# Side-chain replacements in a nanobody against a Bursaphelenchus pro-domain protein

The target was a peptidase S8 pro-domain-containing protein from Bursaphelenchus, and the sequence used may represent just one domain of it.

Target sequence: MADQVTLKLKEADDNKAKEVAELYGFEVKGESFMESHYFLHYSNPSLTVEQKQTQLEQLNSDPFVHWAKSTSPKSV

The binder was a nanobody (VHH) of 117 residues.

Starting sequence: QVQLVESGGGLVQAGDSLRLSCAASGRKFDILGMGWFRQAPGKERERVASIMLDGDDTDYADSVKGRFTISRDNAKRTLYLQMNTLKPEDTAVYYCAAKSDDRSRYWGQGTQVTVSS

Folding the sequences together gives this model.
């Protein structure tokens, strides 16, 4: 599983994005590029695939989160 | 490294359509998302539309929902913005942007869109 996760909040809120990410074991990486979308990495790179999936599911359960999913960069 | 070049801007009348293109050139690189931004004279640059490259999620500013559509043609390395039912308040310089996986942002030079009543 890639270390890259994309978070979409129900509303754009940079402070909320940081708070939510940290609560579930993620870090917001870089400045927001797209409104309400935030790029996250797992704070602990040593997690197993199963642990990463569990953390992602927990993040998705947060009431401020529209969705979160594992993402990979695309060559352009 | 990567260059983004916008085209398709111009002077049109309210109600007209335009399609903007943003061609990527230079060395290929990995990106997470692309988008269109605009800046009118004396105003802050604002997001118009964005698209994730992994998955097809898009997001639009409220002022353009239902009128503008973002899309990509991967084979042509080109991002598009279809702008329908243009209004004078859409007048701005439109910029293409890309976000790479190293957290860098890349910007084009912009293309002017002017909508007269």
């Amino acid at each position: 599983m890639a270390d890259q996760v994309t978070l979409k909040l129900k509303e754009a809120d940079d402070n909320k994005a940081k708070e939510v990410a940290e609560l579930y074991g993620f870090e917001v990486k870089g400045e927001s590029f797209m409104e309400s979308h935030y790029f996250l990495h797992y704070s602990n790179p040593s997690l197993t695939v199963e642990q990463k999936q569990t953390q992602l599911e927990q993040l998705n359960s947060d009431p401020f989160v529209h969705w979160a999913k594992s993402t990979s960069p695309k060559s352009v | 490294q990567v260059q983004l070049v916008e085209s398709g801007g111009g002077l049109v009348q309210a109600g007209d359509s335009l399609r903007l293109s943003c061609a990527a050139s230079g060395r290929k690189f990995d990106i997470l998302g692309m988008g269109w931004f605009r800046q009118a004279p004396g105003k802050e640059r604002e997001r118009v539309a964005s698209i994730m490259l992994d998955g097809d999620d898009t997001d639009y500013a409220d002022s353009v929902k239902g009128r503008f559509t973002i899309s990509r043609d991967n084979a042509k390395r080109t991002l598009y913005l279809q702008m329908n039912t243009l209004k004078p308040e859409d007048t701005a310089v439109y910029y293409c942007a890309a976000k790479s996986d190293d957290r860098s942002r890349y910007w084009g030079q912009g293309t002017q869109v002017t909508v007269s009543s």

Numbering runs sequentially along each chain and follows no antibody scheme. The site on the target combined strand residues, including Thr6, Phe39, Trp67 and Lys74 to Val76, with loops spanning Lys29 to Glu35 and Thr71 to Pro73. All structures and binding effects described here were computed, and none was measured. Each variant was built from and compared with the current lead, initially the starting design.

## 1. Lys28Arg

For binding to the target, Lys28Arg was predicted to be neutral. Lysine at this CDR1 position lay against the target's Val76, and arginine did the same. Both are long and positively charged, which probably made them interchangeable. Lys28 was retained.

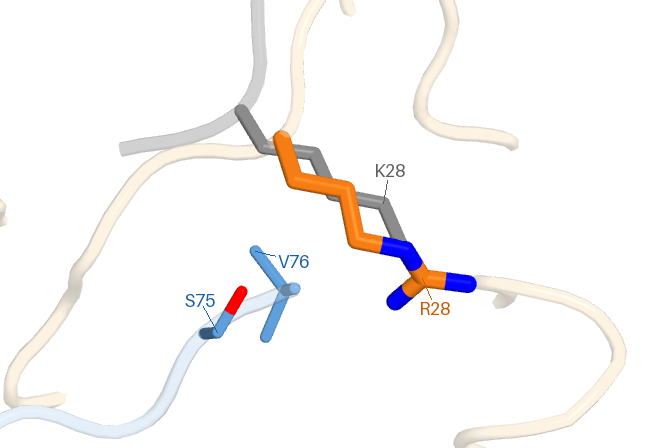
Lys28Arg near the target's Ser75 and Val76, with the old side chain in gray, the new one in orange and target residues in blue. Dashes in these pictures mark polar contacts in a single prediction; the text goes by what most predictions agree on, which may be fewer bonds.

## 2. Ile31Leu and Arg103Lys

When it came to Ile31Leu with Arg103Lys, predicted binding got worse. Ile31 in CDR1 had formed a backbone hydrogen bond with the target's Lys74 and rested against its Val76, while Arg103 in CDR3 sat near the like-charged target Lys29. The variant could not be placed reliably, so contacts offered no explanation for the cost of these conservative replacements. Neither was kept.

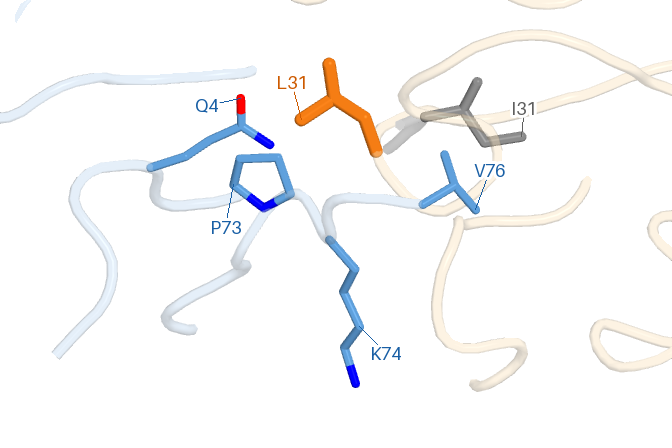
Ile31Leu with the target's Gln4, Pro73, Lys74 and Val76.

## 3. Lys28Met

Carrying Lys28Met, the binder was expected to attach less firmly. Methionine is long enough to mimic lysine's contact with the target's Val76, but the variant's binding position was uncertain. Since arginine had been tolerated, the missing positive charge may have mattered. The lead was unchanged.

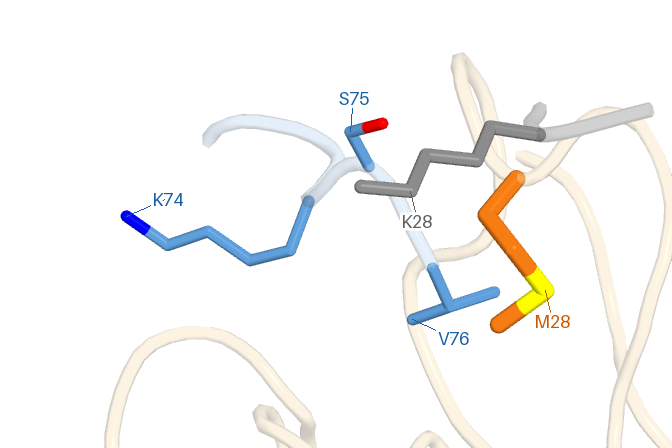
Lys28Met, laid onto the earlier design's pose, beside the target's Lys74, Ser75 and Val76.

## 4. Phe29Ser and Asp57Ile

Set against the current lead, Phe29Ser with Asp57Ile had the advantage in predicted binding. In CDR1, Ser29 kept the backbone hydrogen bond to the target's Val76 but gave up the ring's contact with it. In CDR2, Asp57 had engaged the target's Lys8 by a salt bridge, His37 by a hydrogen bond and Trp67 by packing, whereas Ile57 only grazed its Met34 and Lys69.

Elsewhere, the binder's Asp54 gained a salt bridge to target Lys74 and Asp101 a backbone hydrogen bond to target Lys29, while Arg77 lost its bond to target Val76. The benefit may therefore have been indirect, and neither replacement could be credited alone. Both entered the lead.

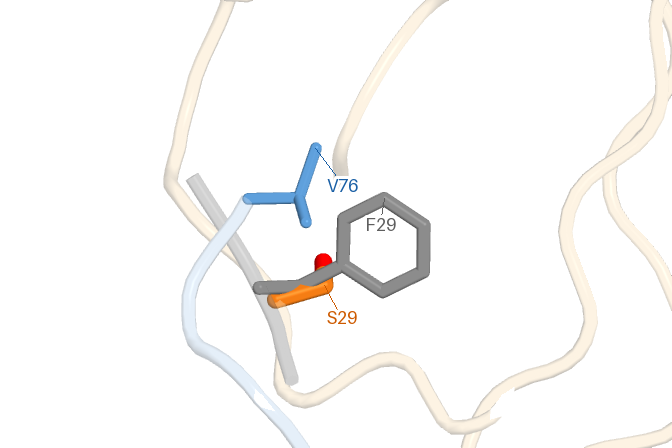
Phe29Ser beside the target's Val76.

## 5. Arg105Tyr

The Arg105Tyr variant showed essentially unchanged binding in the model. In the current lead, this CDR3 arginine only skimmed the target's Glu31, Ser32 and Phe33. Tyrosine hydrogen-bonded to the backbone of that glutamate and leaned on the phenylalanine, but the closer contacts brought no clear advantage. Arg105 stayed.

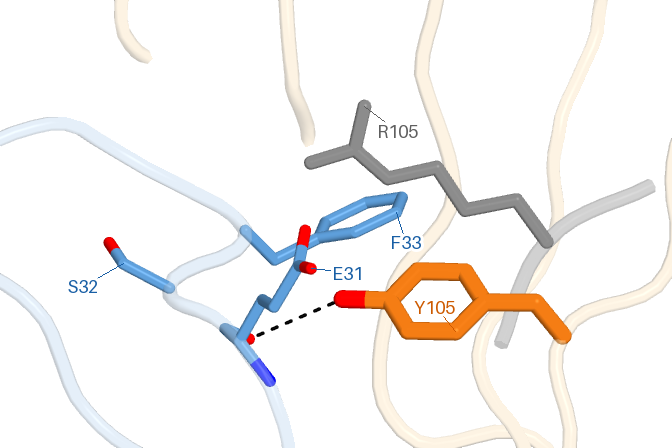
Arg105Tyr with the target's Glu31, Ser32 and Phe33.

## 6. Ala98Phe

The effect of Ala98Phe was to leave predicted affinity about the same. Ala98 in CDR3 made marginal contact with the target's Phe33. Phenylalanine merely brushed that residue and target Val76, although the binder's Met34 now met Val76. The added ring apparently found little surface to bury, and it was not adopted.

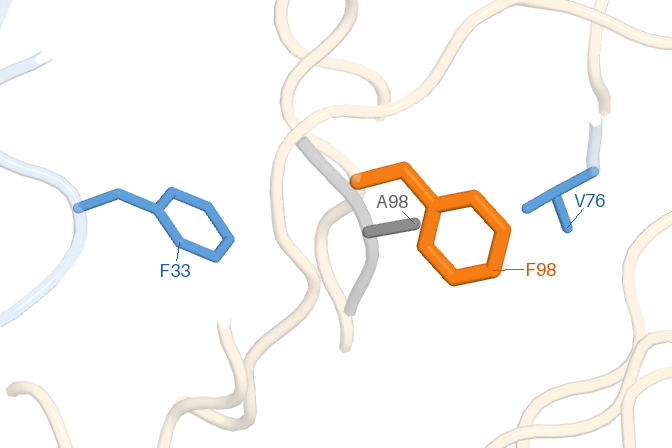
Ala98Phe with the target's Phe33 and Val76.

## 7. Ser29Leu and Ile57Asn

For binding to the target, Ser29Leu with Ile57Asn was predicted to be detrimental. Ser29 had provided a backbone hydrogen bond to the target's Val76, and Ile57 had lain loosely by its Met34 and Lys69. No dependable arrangement emerged for the variant. Restoring bulk at 29 or polarity at 57 may have undone the earlier gain, and both replacements were discarded.

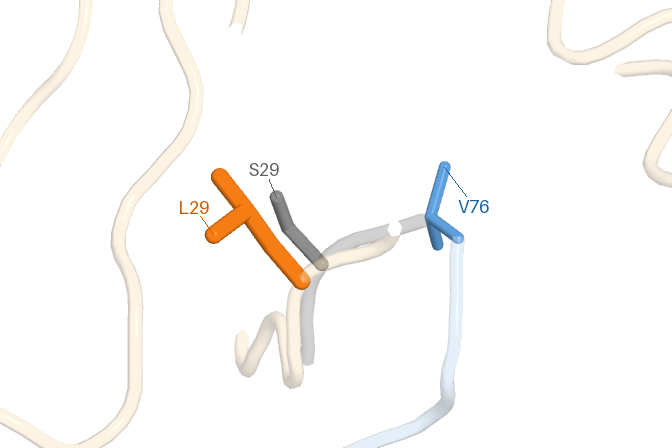
Ser29Leu beside the target's Val76.

## 8. Thr58Ile

With Thr58Ile, predicted binding stayed about where it was. Threonine and isoleucine alike made only glancing contact with the target's Met34, so this CDR2 position was probably too peripheral to reward a more hydrophobic side chain. Thr58 remained.

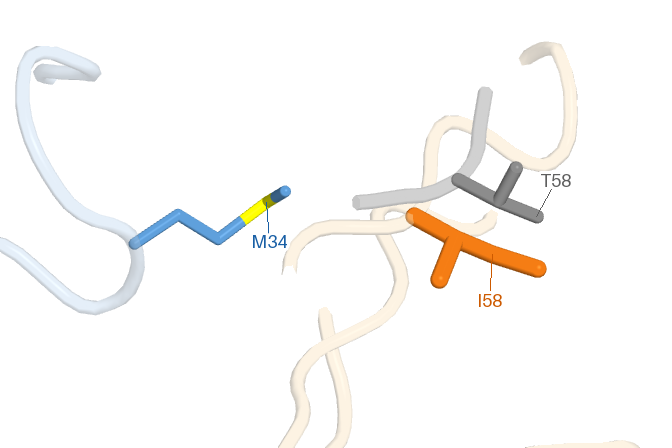
Thr58Ile beside the target's Met34.

## 9. Ala98Pro

Carrying Ala98Pro, the binder was predicted to hold the target less firmly. Proline lost alanine's faint contact with the target's Phe33. The binder's Ile57 reached target Trp67, but Asp30, Arg47 and Asp101 lost interactions with target Pro73, Phe33 and Lys29, respectively. Because the larger phenylalanine had been tolerated, the likely cause was proline's restricted backbone and missing amide hydrogen, which could disturb the base of CDR3. Ala98 was kept.

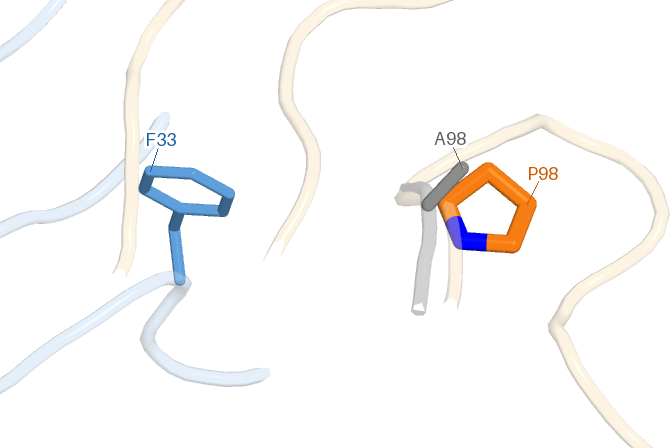
Ala98Pro beside the target's Phe33.

## 10. Ile57Leu and Asp59Gly

Between Ile57Leu with Asp59Gly and the current lead, predicted binding was roughly a tie. Leu57 settled against the target's Met34 and Trp67, improving on isoleucine's loose contacts, while Gly59 surrendered most of aspartate's contact with the same methionine. These CDR2 changes may have offset each other, and neither was carried forward.

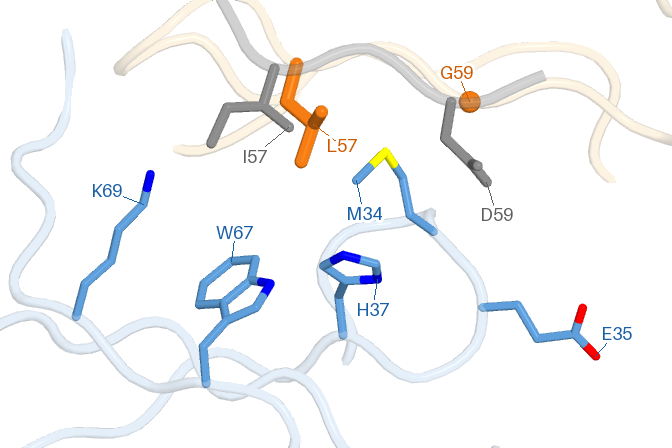
Ile57Leu and Asp59Gly with the target's Met34, Glu35, His37, Trp67 and Lys69.

## 11. Asp30Ser and Ile31Leu

The variant with Asp30Ser and Ile31Leu showed little change in computed binding. Ser30 only brushed the target's Pro73 and Lys74, where aspartate had rested on the proline. Leu31 preserved both the backbone bond to target Lys74 and the contact with target Val76. Leucine could thus be accommodated in this background, so it was not necessarily to blame in variant 2. The lead stood.

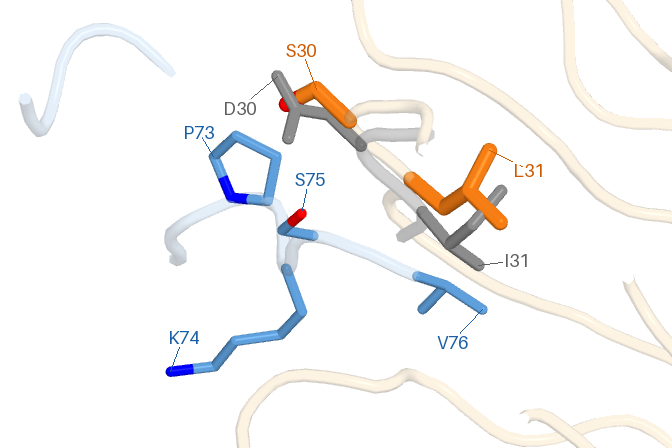
Asp30Ser and Ile31Leu along the target's Pro73 to Val76.

## 12. Ile31Arg and Leu32Ile

Together, Ile31Arg and Leu32Ile lowered predicted affinity sharply. Ile31 had lain along the target's Lys74 and Val76, and Leu32 had fitted against its Gln4, Phe39 and Pro73. The variant had no trustworthy bound position. A positive charge near the target's lysine, or branching close to the backbone at 32, could have spoiled the fit of CDR1, but these causes were not separated. Both replacements were dropped.

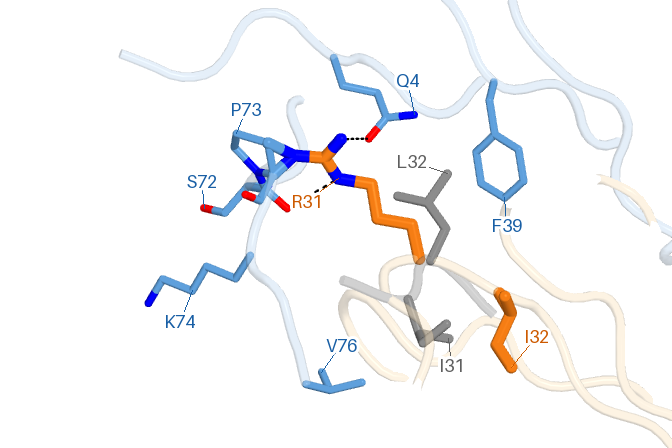
Ile31Arg and Leu32Ile with the target's Gln4, Phe39, Pro73, Lys74 and Val76.

## 13. Leu53Ser

For binding to the target, Leu53Ser was predicted to be strongly detrimental. Leu53 in CDR2 had lain against the target's Lys74, whose long hydrocarbon stem can partner a nonpolar side chain. Small, polar serine presumably could not supply that surface, though the variant's placement was too uncertain to confirm this. Leu53 was retained.

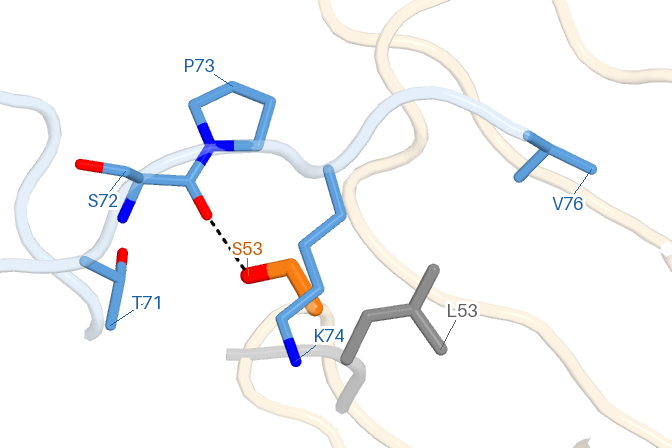
Leu53Ser with the target's Thr71 to Lys74 and Val76.

## 14. Gly33Ala

When it came to Gly33Ala, predicted binding got better. This CDR1 glycine had scarcely reached the target's Phe33, whereas alanine nestled against both Phe33 and Phe39 of the target. The added methyl group probably filled a small hydrophobic gap, outweighing the loss of packing between the binder's Arg47 and target Phe33. The variant became the current lead.

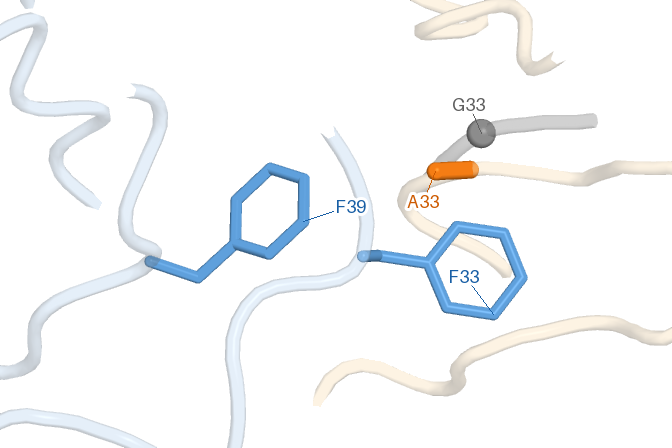
Gly33Ala with the target's Phe33 and Phe39.

## 15. Gly55Leu

Carrying Gly55Leu, the binder was expected to attach more firmly. Gly55 in CDR2 had made no lasting contact, but leucine reached the target's Thr6, Trp67 and Thr71. Covering this unused, partly nonpolar surface plausibly explained the gain.

Other contacts shifted too. The binder's Met52 met target His37, Arg47 bonded to the backbone of target Phe33, and Asp101 formed a salt bridge with target Lys29 as Lys99 lost its bond there. Asp59 lost both a hydrogen bond and a like-charge encounter with target Glu35. Leu55 joined the lead.

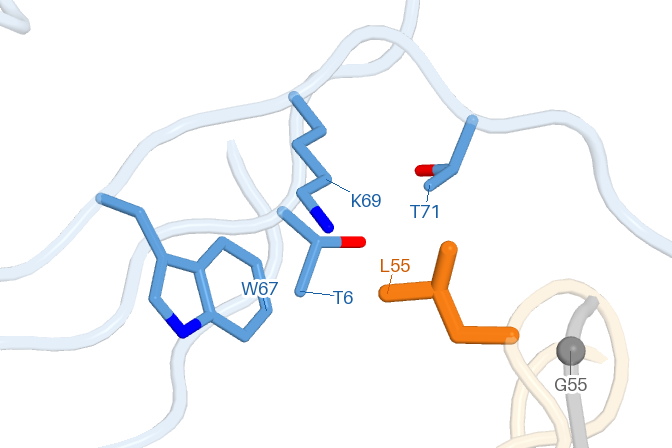
Gly55Leu with the target's Thr6, Trp67, Lys69 and Thr71.

## 16. Ile31Ser and Ile51Val

When Ile31Ser with Ile51Val was compared with the current lead, predicted binding favored the lead. Ser31 retained the backbone bond to the target's Lys74 and contact with its Val76, and Val51 in CDR2 grazed target Met34 as isoleucine had. The binder's Arg77 even regained its bond to target Val76. The contacts did not explain the decline, although both replacements removed hydrophobic bulk. Neither was kept.

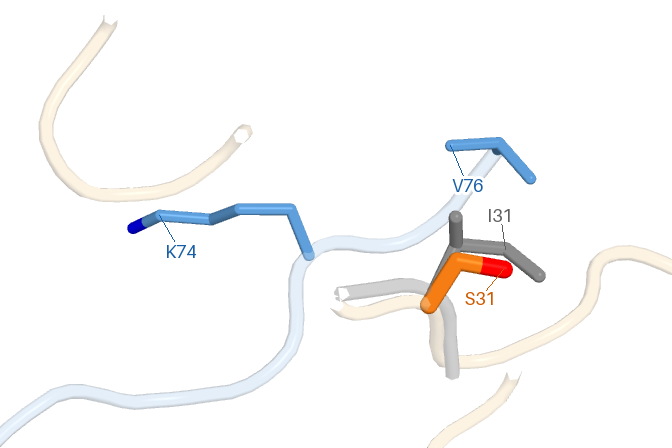
Ile31Ser with the target's Lys74 and Val76.

## 17. Asp54Asn and Leu55Asn

The variant with Asp54Asn and Leu55Asn showed much poorer predicted binding. Asp54 had fitted against the target's Thr71, Ser72 and Lys74, hydrogen-bonding to the serine backbone and forming a salt bridge with the lysine. Uncharged Asn54 only skirted this stretch, and Asn55 kept none of leucine's steady contacts. The binder's Met52, Ile57 and Asp101 also lost interactions. Removing a charge pair and a hydrophobic contact together probably loosened CDR2, though their shares were unknown. The lead was unchanged.

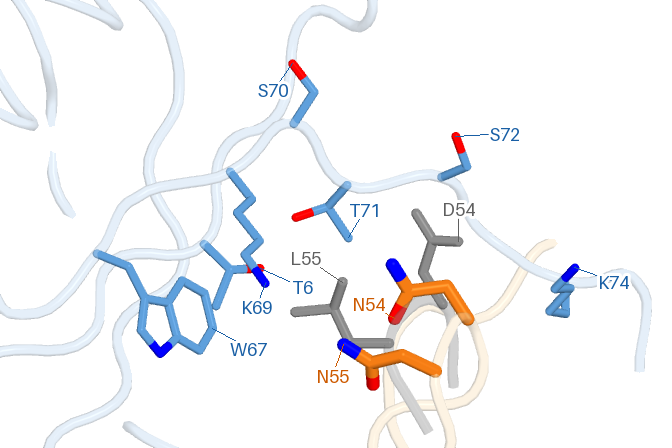
Asp54Asn and Leu55Asn with the target's Thr6, Trp67, Thr71, Ser72 and Lys74.

## 18. Arg103Gly

Arg103Gly left predicted affinity about where it had been. Arginine had lain against the target's Lys29 and hydrogen-bonded to its backbone, while glycine made no persistent contact. Those interactions were apparently dispensable, perhaps because they brought positive charges together. Arg103 nevertheless stayed in the lead.

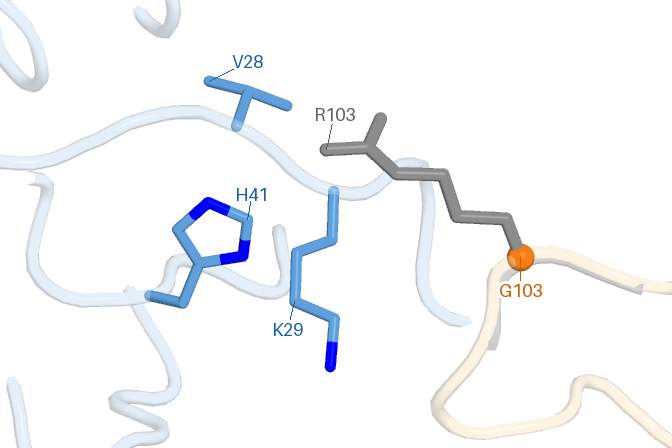
Arg103Gly with the target's Val28, Lys29 and His41.

## 19. Met52His

For binding to the target, Met52His was predicted to be highly beneficial. Met52 in CDR2 had contacted the target's Thr6, Met34, His37 and Phe39. Histidine exchanged His37 for Thr71, kept the others and added a hydrogen bond to Thr6. Its ring probably suited this mixed surface by combining packing with a polar group.

The binder's Arg47, Lys99 and Asp101 also gained hydrogen bonds involving target Ser32, Lys29 and His41, respectively. Ser50 lost its bond to target Phe33, Asp59 its packing with target Met34, and Asp101 its salt bridge. His52 was carried forward.

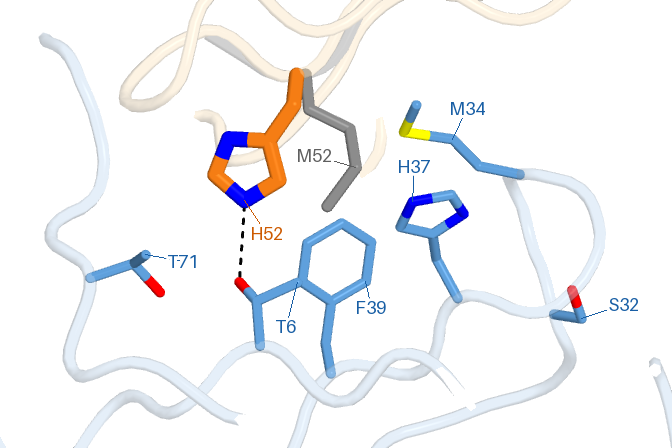
Met52His with the target's Thr6, Met34, His37, Phe39 and Thr71.

## The resulting design

The best design combined Phe29Ser, Gly33Ala, Met52His, Gly55Leu and Asp57Ile. It was predicted to bind far better than the starting nanobody, and its interface was modelled with confidence.

Final sequence: QVQLVESGGGLVQAGDSLRLSCAASGRKSDILAMGWFRQAPGKERERVASIHLDLDITDYADSVKGRFTISRDNAKRTLYLQMNTLKPEDTAVYYCAAKSDDRSRYWGQGTQVTVSS

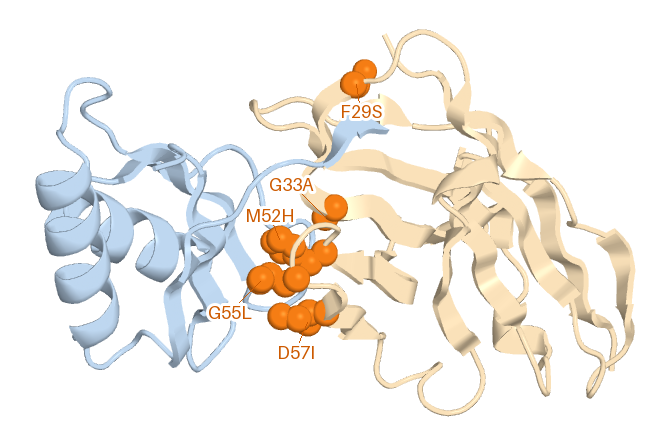
The whole final complex, with the target in pale blue, the binder in pale orange and side chains that differ from the start as orange spheres.

## What the target favored

The predictions favored a close fit around the target's Phe33 and Phe39, with alanine at binder position 33 alongside Leu32, Phe37, Ala97 and Lys99. CDR1 also held the target's Lys74 to Val76 through backbone hydrogen bonds from positions 29 and 31. The preferred designs had a positive residue at 28, isoleucine or leucine at 31, and serine at 29 paired with an aliphatic residue at 57.

In CDR2, the predictions favored histidine at 52 to pack and hydrogen-bond at target Thr6, and leucine at 55 to cover target Trp67 and Thr71. Target Lys74 was well served by nonpolar Leu53 beside negatively charged Asp54. Positions 58 and 105 tolerated the replacements tried, and 103 tolerated glycine.

The predictions argued against methionine at 28, serine at 53 and proline at 98. They also disfavored several pairs whose members could not be blamed individually, above all Arg31 with Ile32 and Asn54 with Asn55.